Client: Which surface of the target does the binder cover?

Consultant: A strand, the loop that follows it, and a neighbouring helical patch. Every structure and effect here is a prediction, with no binding measurements behind it.

Client: The target is a DNA methyltransferase from an Armatimonadota bacterium, possibly just one domain: MQGTLLMYRILSTVISPLAAYWRAVEQALQTGDATEHTHRPALVQLIQHLQPDARVIHEPKRIACGAPDIAVQRTLGGVPFTVGYIETKDVDVSLDEAERSEQLMRYRTALPNLILTNYREFRWYVEGELRRKATLTPLLMRVQHSTSNWE

The starting binder is a nanobody, numbered sequentially: QVQLQESGGGLVAAGGSLRLSCAASGNISGIKFMGWYRQAPGKERELVASILSSGTTNYADSVKGRFTISRDNAKNTVYLAMASLKPEDTAVYYCAAARNVVGGLLVTFDGDDLYWGQGTQVTVSS

Modelled complex:
């Protein structure tokens, strides 16, 4: 499986893992003290559900363009290789502003496979160009848990 | 391209009833979410009621017990039956539709996956 396809899977999430992911993010936000680091475990779990053989590296080694927050690795013939990188921002950070930052301009130029996210929106860059965006919008209404509504 | 056509709005006295309709046409294959939003002057647009292709319904707390959403799959039409109307229900009501809904989340790709009607005015006089 090519690294590009793995990034597609991150963006094209399966129903059950995505719901669990968002519930964890939402619960942490209710504390009022969440930072971008607070939500990383939920994101890692989502990636691992989508691609169980991927290795998620927190704070990978610095490379020429800097040190993105997360690297996603797989192995080929016992040799690890990086599929792509993920840069995370706090939930309330505008990705329009973040992608114009000096940091993100460096990352987009240097990295063949990059996801920028604030945990609600995901932007996928291939060879520096935006290929896809995904946005998660919770339904703001309370959901009934009664099975009697299944009629 | 999905087209949504609302109808059924109007002026009604407090305590009265109205029934809104939303007919969907065009490329409607794969629509999993249909719902009603409303926007009062000076307020943000808010979700009022929704129905999923599974039949699951959801309601805003402010309308629960008074409004009922339903769907006629043969006509690709969603209805909002509004009873016990209050002046606070006065708003423009918009029909919305989307393809990608996962576990209570509306998922949009590239900003294009949510379709809207033109809206219908509901006015409730005191």
């Amino acid at each position: 499986m090519q690294g590009t396809l793995l990034m597609y899977r991150i963006l094209s999430t399966v129903i059950s893992p995505l719901a669990a992911y968002w519930r964890a993010v939402e619960q942490a936000l209710q504390t009022g003290d969440a930072t971008e680091h607070t939500h990383r475990p939920a994101l890692v779990q989502l990636i691992q559900h989508l691609q169980p053989d991927a290795r998620v590296i927190h704070e990978p080694k610095r490379i020429a363009c800097g040190a993105p927050d997360i690297a996603v690795q797989r192995t080929l013939g016992g040799v690890p290789f990086t599929v792509g990188y993920i840069e995370t921002k706090d939930v309330d950070v505008s990705l329009d502003e973040a992608e114009r930052s000096e940091q993100l301009m460096r990352y987009r130029t240097a990295l063949p496979n990059l996801i920028l996210t604030n945990y609600r929106e995901f932007r996928w860059y291939v060879e520096g160009e935006l290929r896809r965006k995904a946005t998660l919008t919770p339904l703001l209404m309370r959901v009934q848990h009664s099975t009697s509504n299944w009629e | 391209q999905v087209q949504l056509q609302e109808s059924g709005g109007g002026l009604v006295a407090a305590g009265g009833s109205l029934r809104l309709s939303c007919a969907a046409s065009g490329n409607i294959s794969g629509i999993k979410f249909m719902g009603w939003y409303r926007q009062a002057p000076g307020k943000e647009r808010e979700l009022v009621a929704s129905i999923l292709s599974s039949g699951t319904t959801n309601y805003a707390d402010s309308v629960k017990g008074r409004f009922t959403i339903s769907r006629d799959n043969a006509k690709n039409t969603v209805y909002l039956a509004m009873a016990s109307l209050k002046p606070e229900d006065t708003a423009v009501y918009y029909c919305a539709a989307a393809r990608n809904v996962v576990g209570g989340l509306l998922v949009t790709f590239d900003g294009d996956d949510l379709y809207w009607g033109q809206g219908t005015q509901v006015t409730v006089s005191s």

How do they meet?

Consultant: The binder's CDR3 runs along target residues R132 to L139, pairing backbone to backbone, and reaches the helical L18 and W22. CDR1, CDR2 and framework residues cover target L139 and M141. Each mutant is compared with the incumbent, the best design so far.

Client: Take T108→K in CDR3, where threonine makes a backbone hydrogen bond with target T135.

Consultant: Predicted affinity is lower, and no reliable pose emerges. Threonine's branched side chain favors extended strands, so lysine may support the pairing less well.

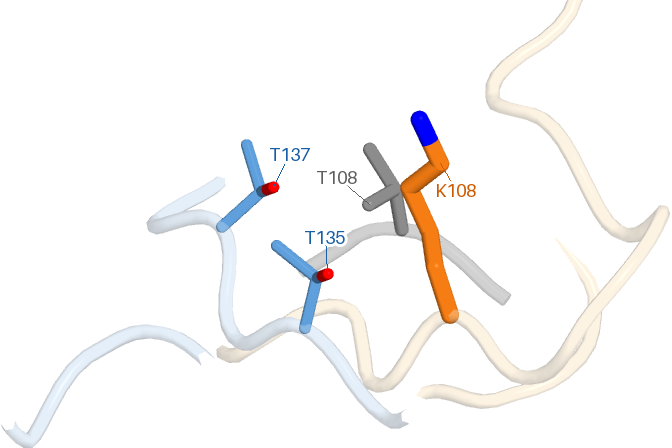
T108→K near target T135 and T137, with the old side chain gray, the new one orange and target residues blue. Dashes in these pictures mark polar contacts in a single prediction; the text counts only contacts that most of the models share.

Client: What about Y59→F with L105→R? Y59 in CDR2 grazes target M141; L105 in CDR3 packs against target L18, W22 and P138.

Consultant: The pair scores far below the incumbent, with no dependable pose. Putting a charge into that hydrophobic patch is the likelier cause, though the mutations aren't separated.

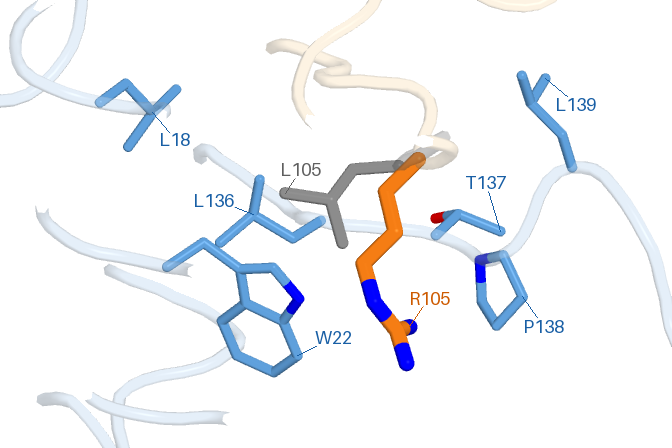
L105→R with target L18, W22 and L136 to L139.

Client: And F109→D? That CDR3 ring rests on target R132 and A134.

Consultant: It is predicted to be harmful, leaving the binding mode uncertain. Aspartate probably cannot replace the ring's packing, even with an arginine nearby.

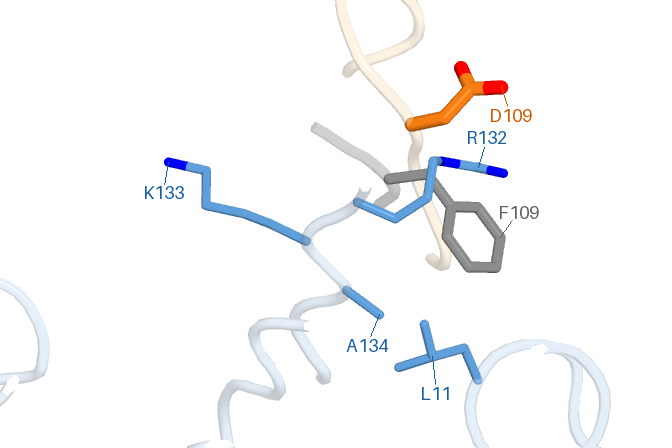
F109→D, overlaid on the incumbent's pose, with target L11 and R132 to A134.

Client: G103→V comes with L106→M, both in CDR3. G103 brushes target A19; L106 packs on target T137 and pairs with its backbone.

Consultant: Predicted affinity is much lower, and no pose is trustworthy. Valine may restrict a turn that needs glycine, or methionine may fit less snugly than leucine.

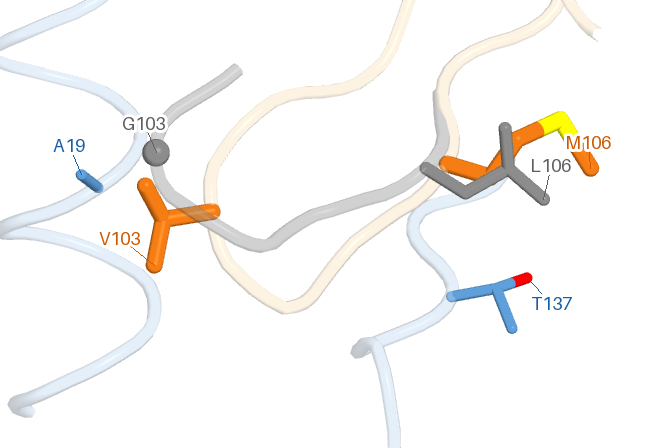
G103→V and L106→M, overlaid on the incumbent's pose, with target A19 and T137.

Client: How does A98→S fare? This CDR3 position has no steady target contact.

Consultant: It scores above the starting design and becomes the incumbent. Serine makes no steady contact either, but the pose shifts: binder L52 meets target L139, and binder E44 approaches the like-charged target D96. Any benefit is presumably indirect.

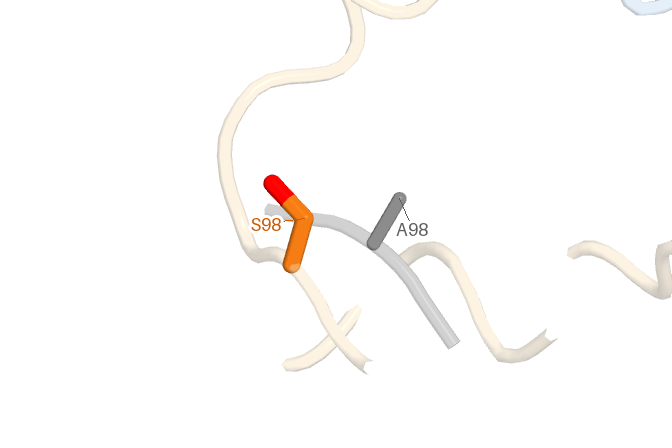
A98→S, with no target residue close enough to draw.

Client: Suppose we take L105→F, at the leucine lying against target L18, W22 and P138.

Consultant: Predicted affinity is lower. Phenylalanine keeps those partners and adds target A19, but the pose moves, suggesting that the ring is too bulky.

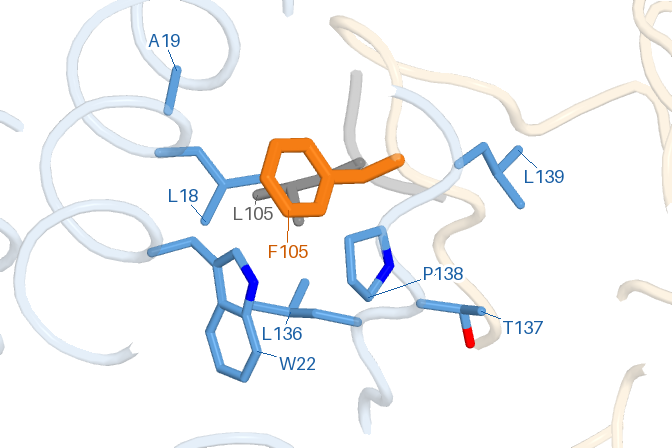
L105→F with target L18, A19, W22 and L136 to L139.

Client: L114→I, at a CDR3 residue without lasting target contact?

Consultant: It is predicted to be harmless, scoring level with the incumbent, and isn't kept. Isoleucine also stays clear of the target, although binder D110 stops packing on target K133.

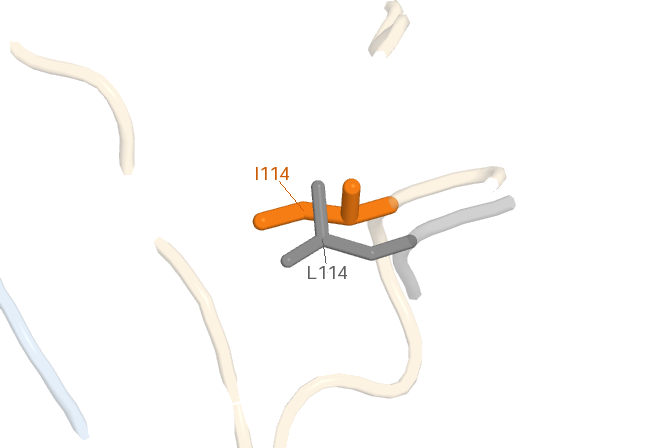
L114→I, with no target residue within drawing range.

Client: Consider N58→G with G104→D. N58 in CDR2 now packs on target L139, and G104 in CDR3 pairs with that residue's backbone.

Consultant: Predicted affinity is higher, so both are carried forward. G58 only skims target L139 to M141, while D104 keeps the backbone bond and packs on target M141. The pose shifts, binder V102 and L105 gain target L18 and L136 respectively, and binder E44 leaves target D96. Better seating may explain it, but neither mutation can claim sole credit.

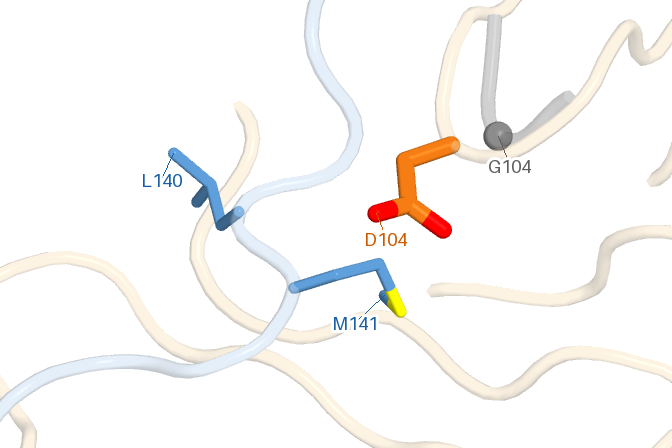
G104→D with target L140 and M141.

Client: What of T56→I with F109→L? T56 in CDR2 touches target M141, and F109 touches target A134.

Consultant: This mutant scores below the incumbent. I56 packs on target L140 instead, and L109 still reaches A134. Losing the ring may matter, but the contacts don't settle the cause.

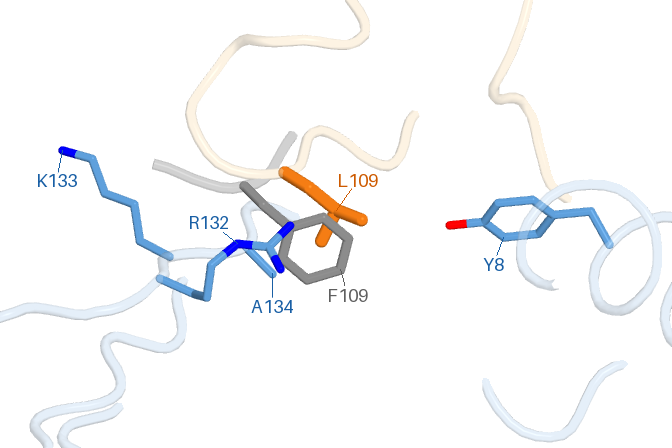
F109→L with target Y8 and R132 to A134.

Client: And L106→F? The leucine pairs with target T137's backbone and packs on both T137 and L139.

Consultant: That is predicted to be very harmful. The backbone bond and L139 contact survive, but packing on T137 disappears and the pose shifts. The ring seems to fit poorly along the strand.

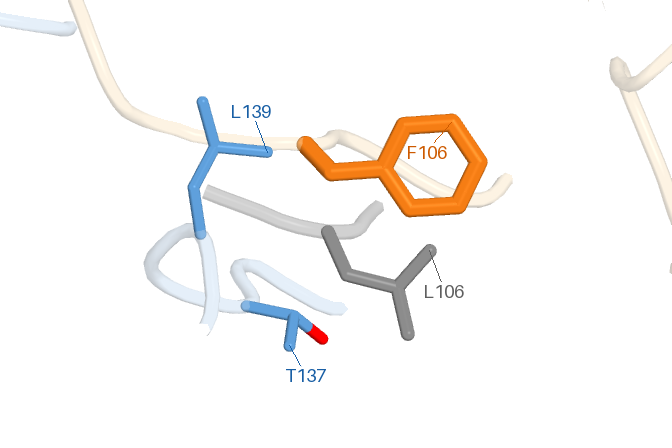
L106→F with target T137 and L139.

Client: F33→S is paired with L114→I. F33 in CDR1 packs on target L139; L114 has no steady partner.

Consultant: Together they score above the incumbent and replace it. S33 hardly reaches L139, and I114 remains uninvolved. Binder L52 gains target L140 and binder D61 gains target Q144, while binder V102 loses target L18. Since L114→I was neutral earlier, removing the ring may be what lets the target loop settle.

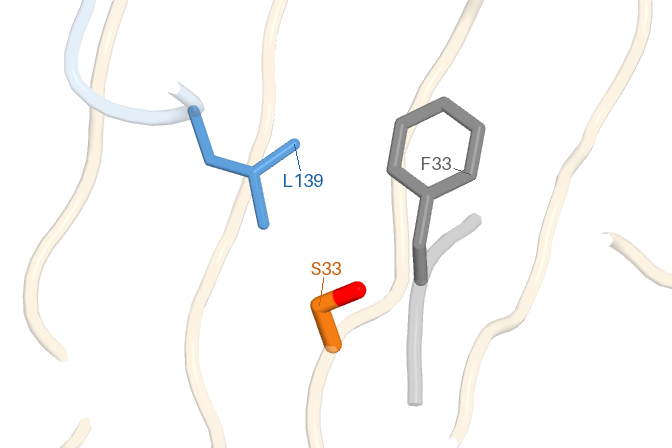
F33→S with target L139.

Client: How about S50→V with N100→F? S50 in CDR2 packs on target L139 and hydrogen-bonds to its backbone; N100 in CDR3 has no steady contact.

Consultant: Predicted affinity is far lower, with no convincing pose. Valine lacks the hydroxyl presumably making that bond, though the new ring could also disturb CDR3.

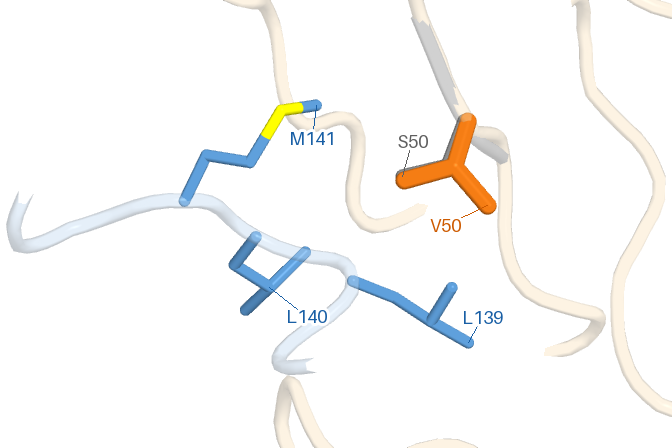
S50→V, overlaid on the incumbent's pose, with target L139 to M141.

Client: Take V102→W with L106→F. V102 in CDR3 just grazes target A19, while L106 holds target T137 and L139.

Consultant: The mutant scores far below the incumbent and finds no reliable pose. L106→F alone was already very harmful in the predictions, so this says little about tryptophan.

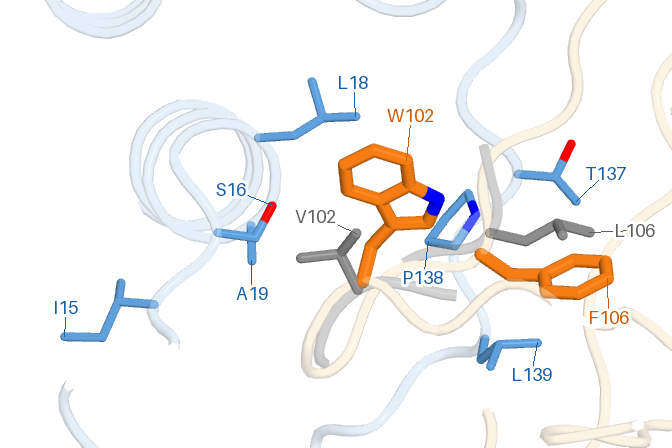
V102→W and L106→F with target I15, S16, L18, A19 and T137 to L139.

Client: What does D104→N do? In this incumbent, D104 pairs with target L139's backbone, packs on target L140 and forms a salt bridge with target R142.

Consultant: It is predicted to be harmful. Asparagine keeps the first two contacts, and binder F109 gains target R132, but the salt bridge goes. With shape nearly unchanged, the lost charge is the likely reason.

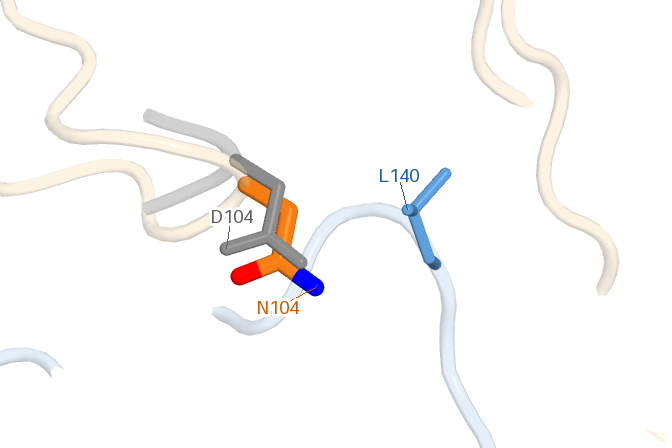
D104→N with target L140, the incumbent overlaid on the mutant's pose.

Client: And V107→F, where the CDR3 valine packs on target L136?

Consultant: Predicted affinity is lower. The ring contacts target L18 instead of L136, apparently too large for valine's place beside the strand.

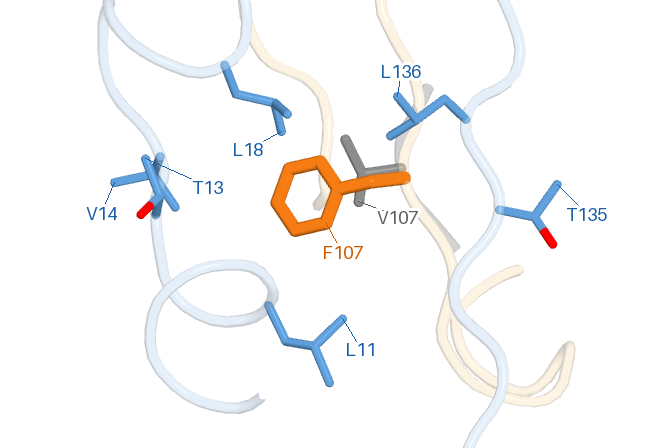
V107→F with target L11, T13, V14, L18, T135 and L136.

Client: Consider S50→Y with F109→H. S50 hydrogen-bonds to and packs on target L139; F109 rests on target A134.

Consultant: The combination is predicted to be very harmful. Y50 packs on target L139 and L140 without the hydrogen bond. H109 bonds to target L11's backbone and touches target S12 and R132. Binder L47 trades target M141 for L140, N100 and V102 reach target V14 and I15, and binder L52 loses the loop. Tyrosine may be crowding L52 out, though either mutation could contribute.

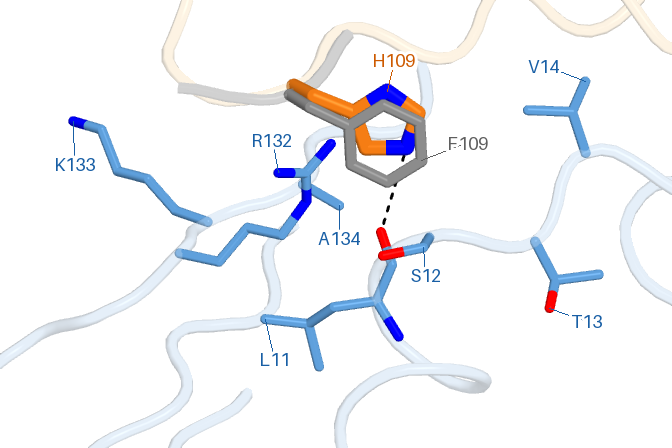
F109→H with target L11 to V14 and R132 to A134.

Client: What about L106→F alone on this incumbent, where the leucine still contacts target T137 and L139?

Consultant: It scores far below, with no dependable pose. The poor fit seems to persist despite the changes elsewhere.

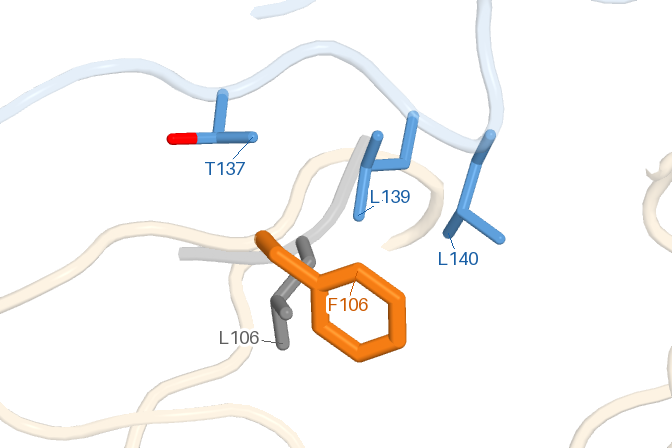
L106→F with target T137, L139 and L140.

Client: And D104→E, at the aspartate contacting target L139, L140 and R142?

Consultant: Predicted affinity is essentially unchanged, so the incumbent stays. Glutamate preserves all three contacts, salt bridge included, and binder F109 gains target R132. Charge appears to matter more than length here.

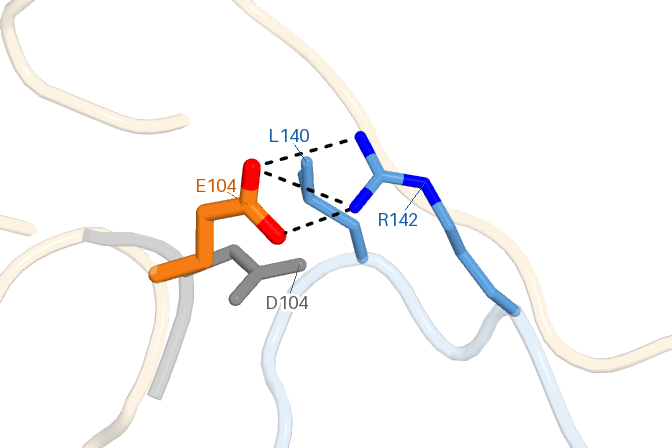
D104→E with target L140 and R142.

Client: Which design is best overall?

Consultant: The one carrying F33→S, N58→G, A98→S, G104→D and L114→I. Its modelled interface is confident, and its predicted affinity is far higher than the starting design's: QVQLQESGGGLVAAGGSLRLSCAASGNISGIKSMGWYRQAPGKERELVASILSSGTTGYADSVKGRFTISRDNAKNTVYLAMASLKPEDTAVYYCAASRNVVGDLLVTFDGDDIYWGQGTQVTVSS

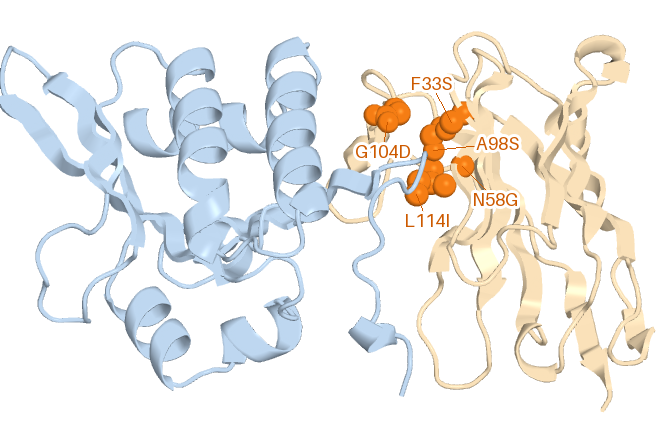
The final complex, with the target pale blue, the binder pale orange and side chains that differ from the start as orange spheres.

Client: So what does this target want from a binder?

Consultant: The predictions favor a CDR3 whose residues 104, 106, 108 and 110 pair with the backbone of target L139, T137, T135 and K133. Along it, they favor an acid at 104 for target R142, leucine at 105 for the L18 and W22 patch, leucine at 106, valine at 107, threonine at 108 and phenylalanine at 109. Binder D110 bridges to target R132, though it is never varied.

Around the target loop, they favor serine at binder 50, with L47 and L52 supplying hydrophobic packing. Small residues at 33 and 58 accompany predicted gains, each within a pair of mutations. The changes to avoid, by these predictions, are aromatic rings at 105 to 107, charges at 108 or 109 and probably 105, and loss of the negative charge at 104.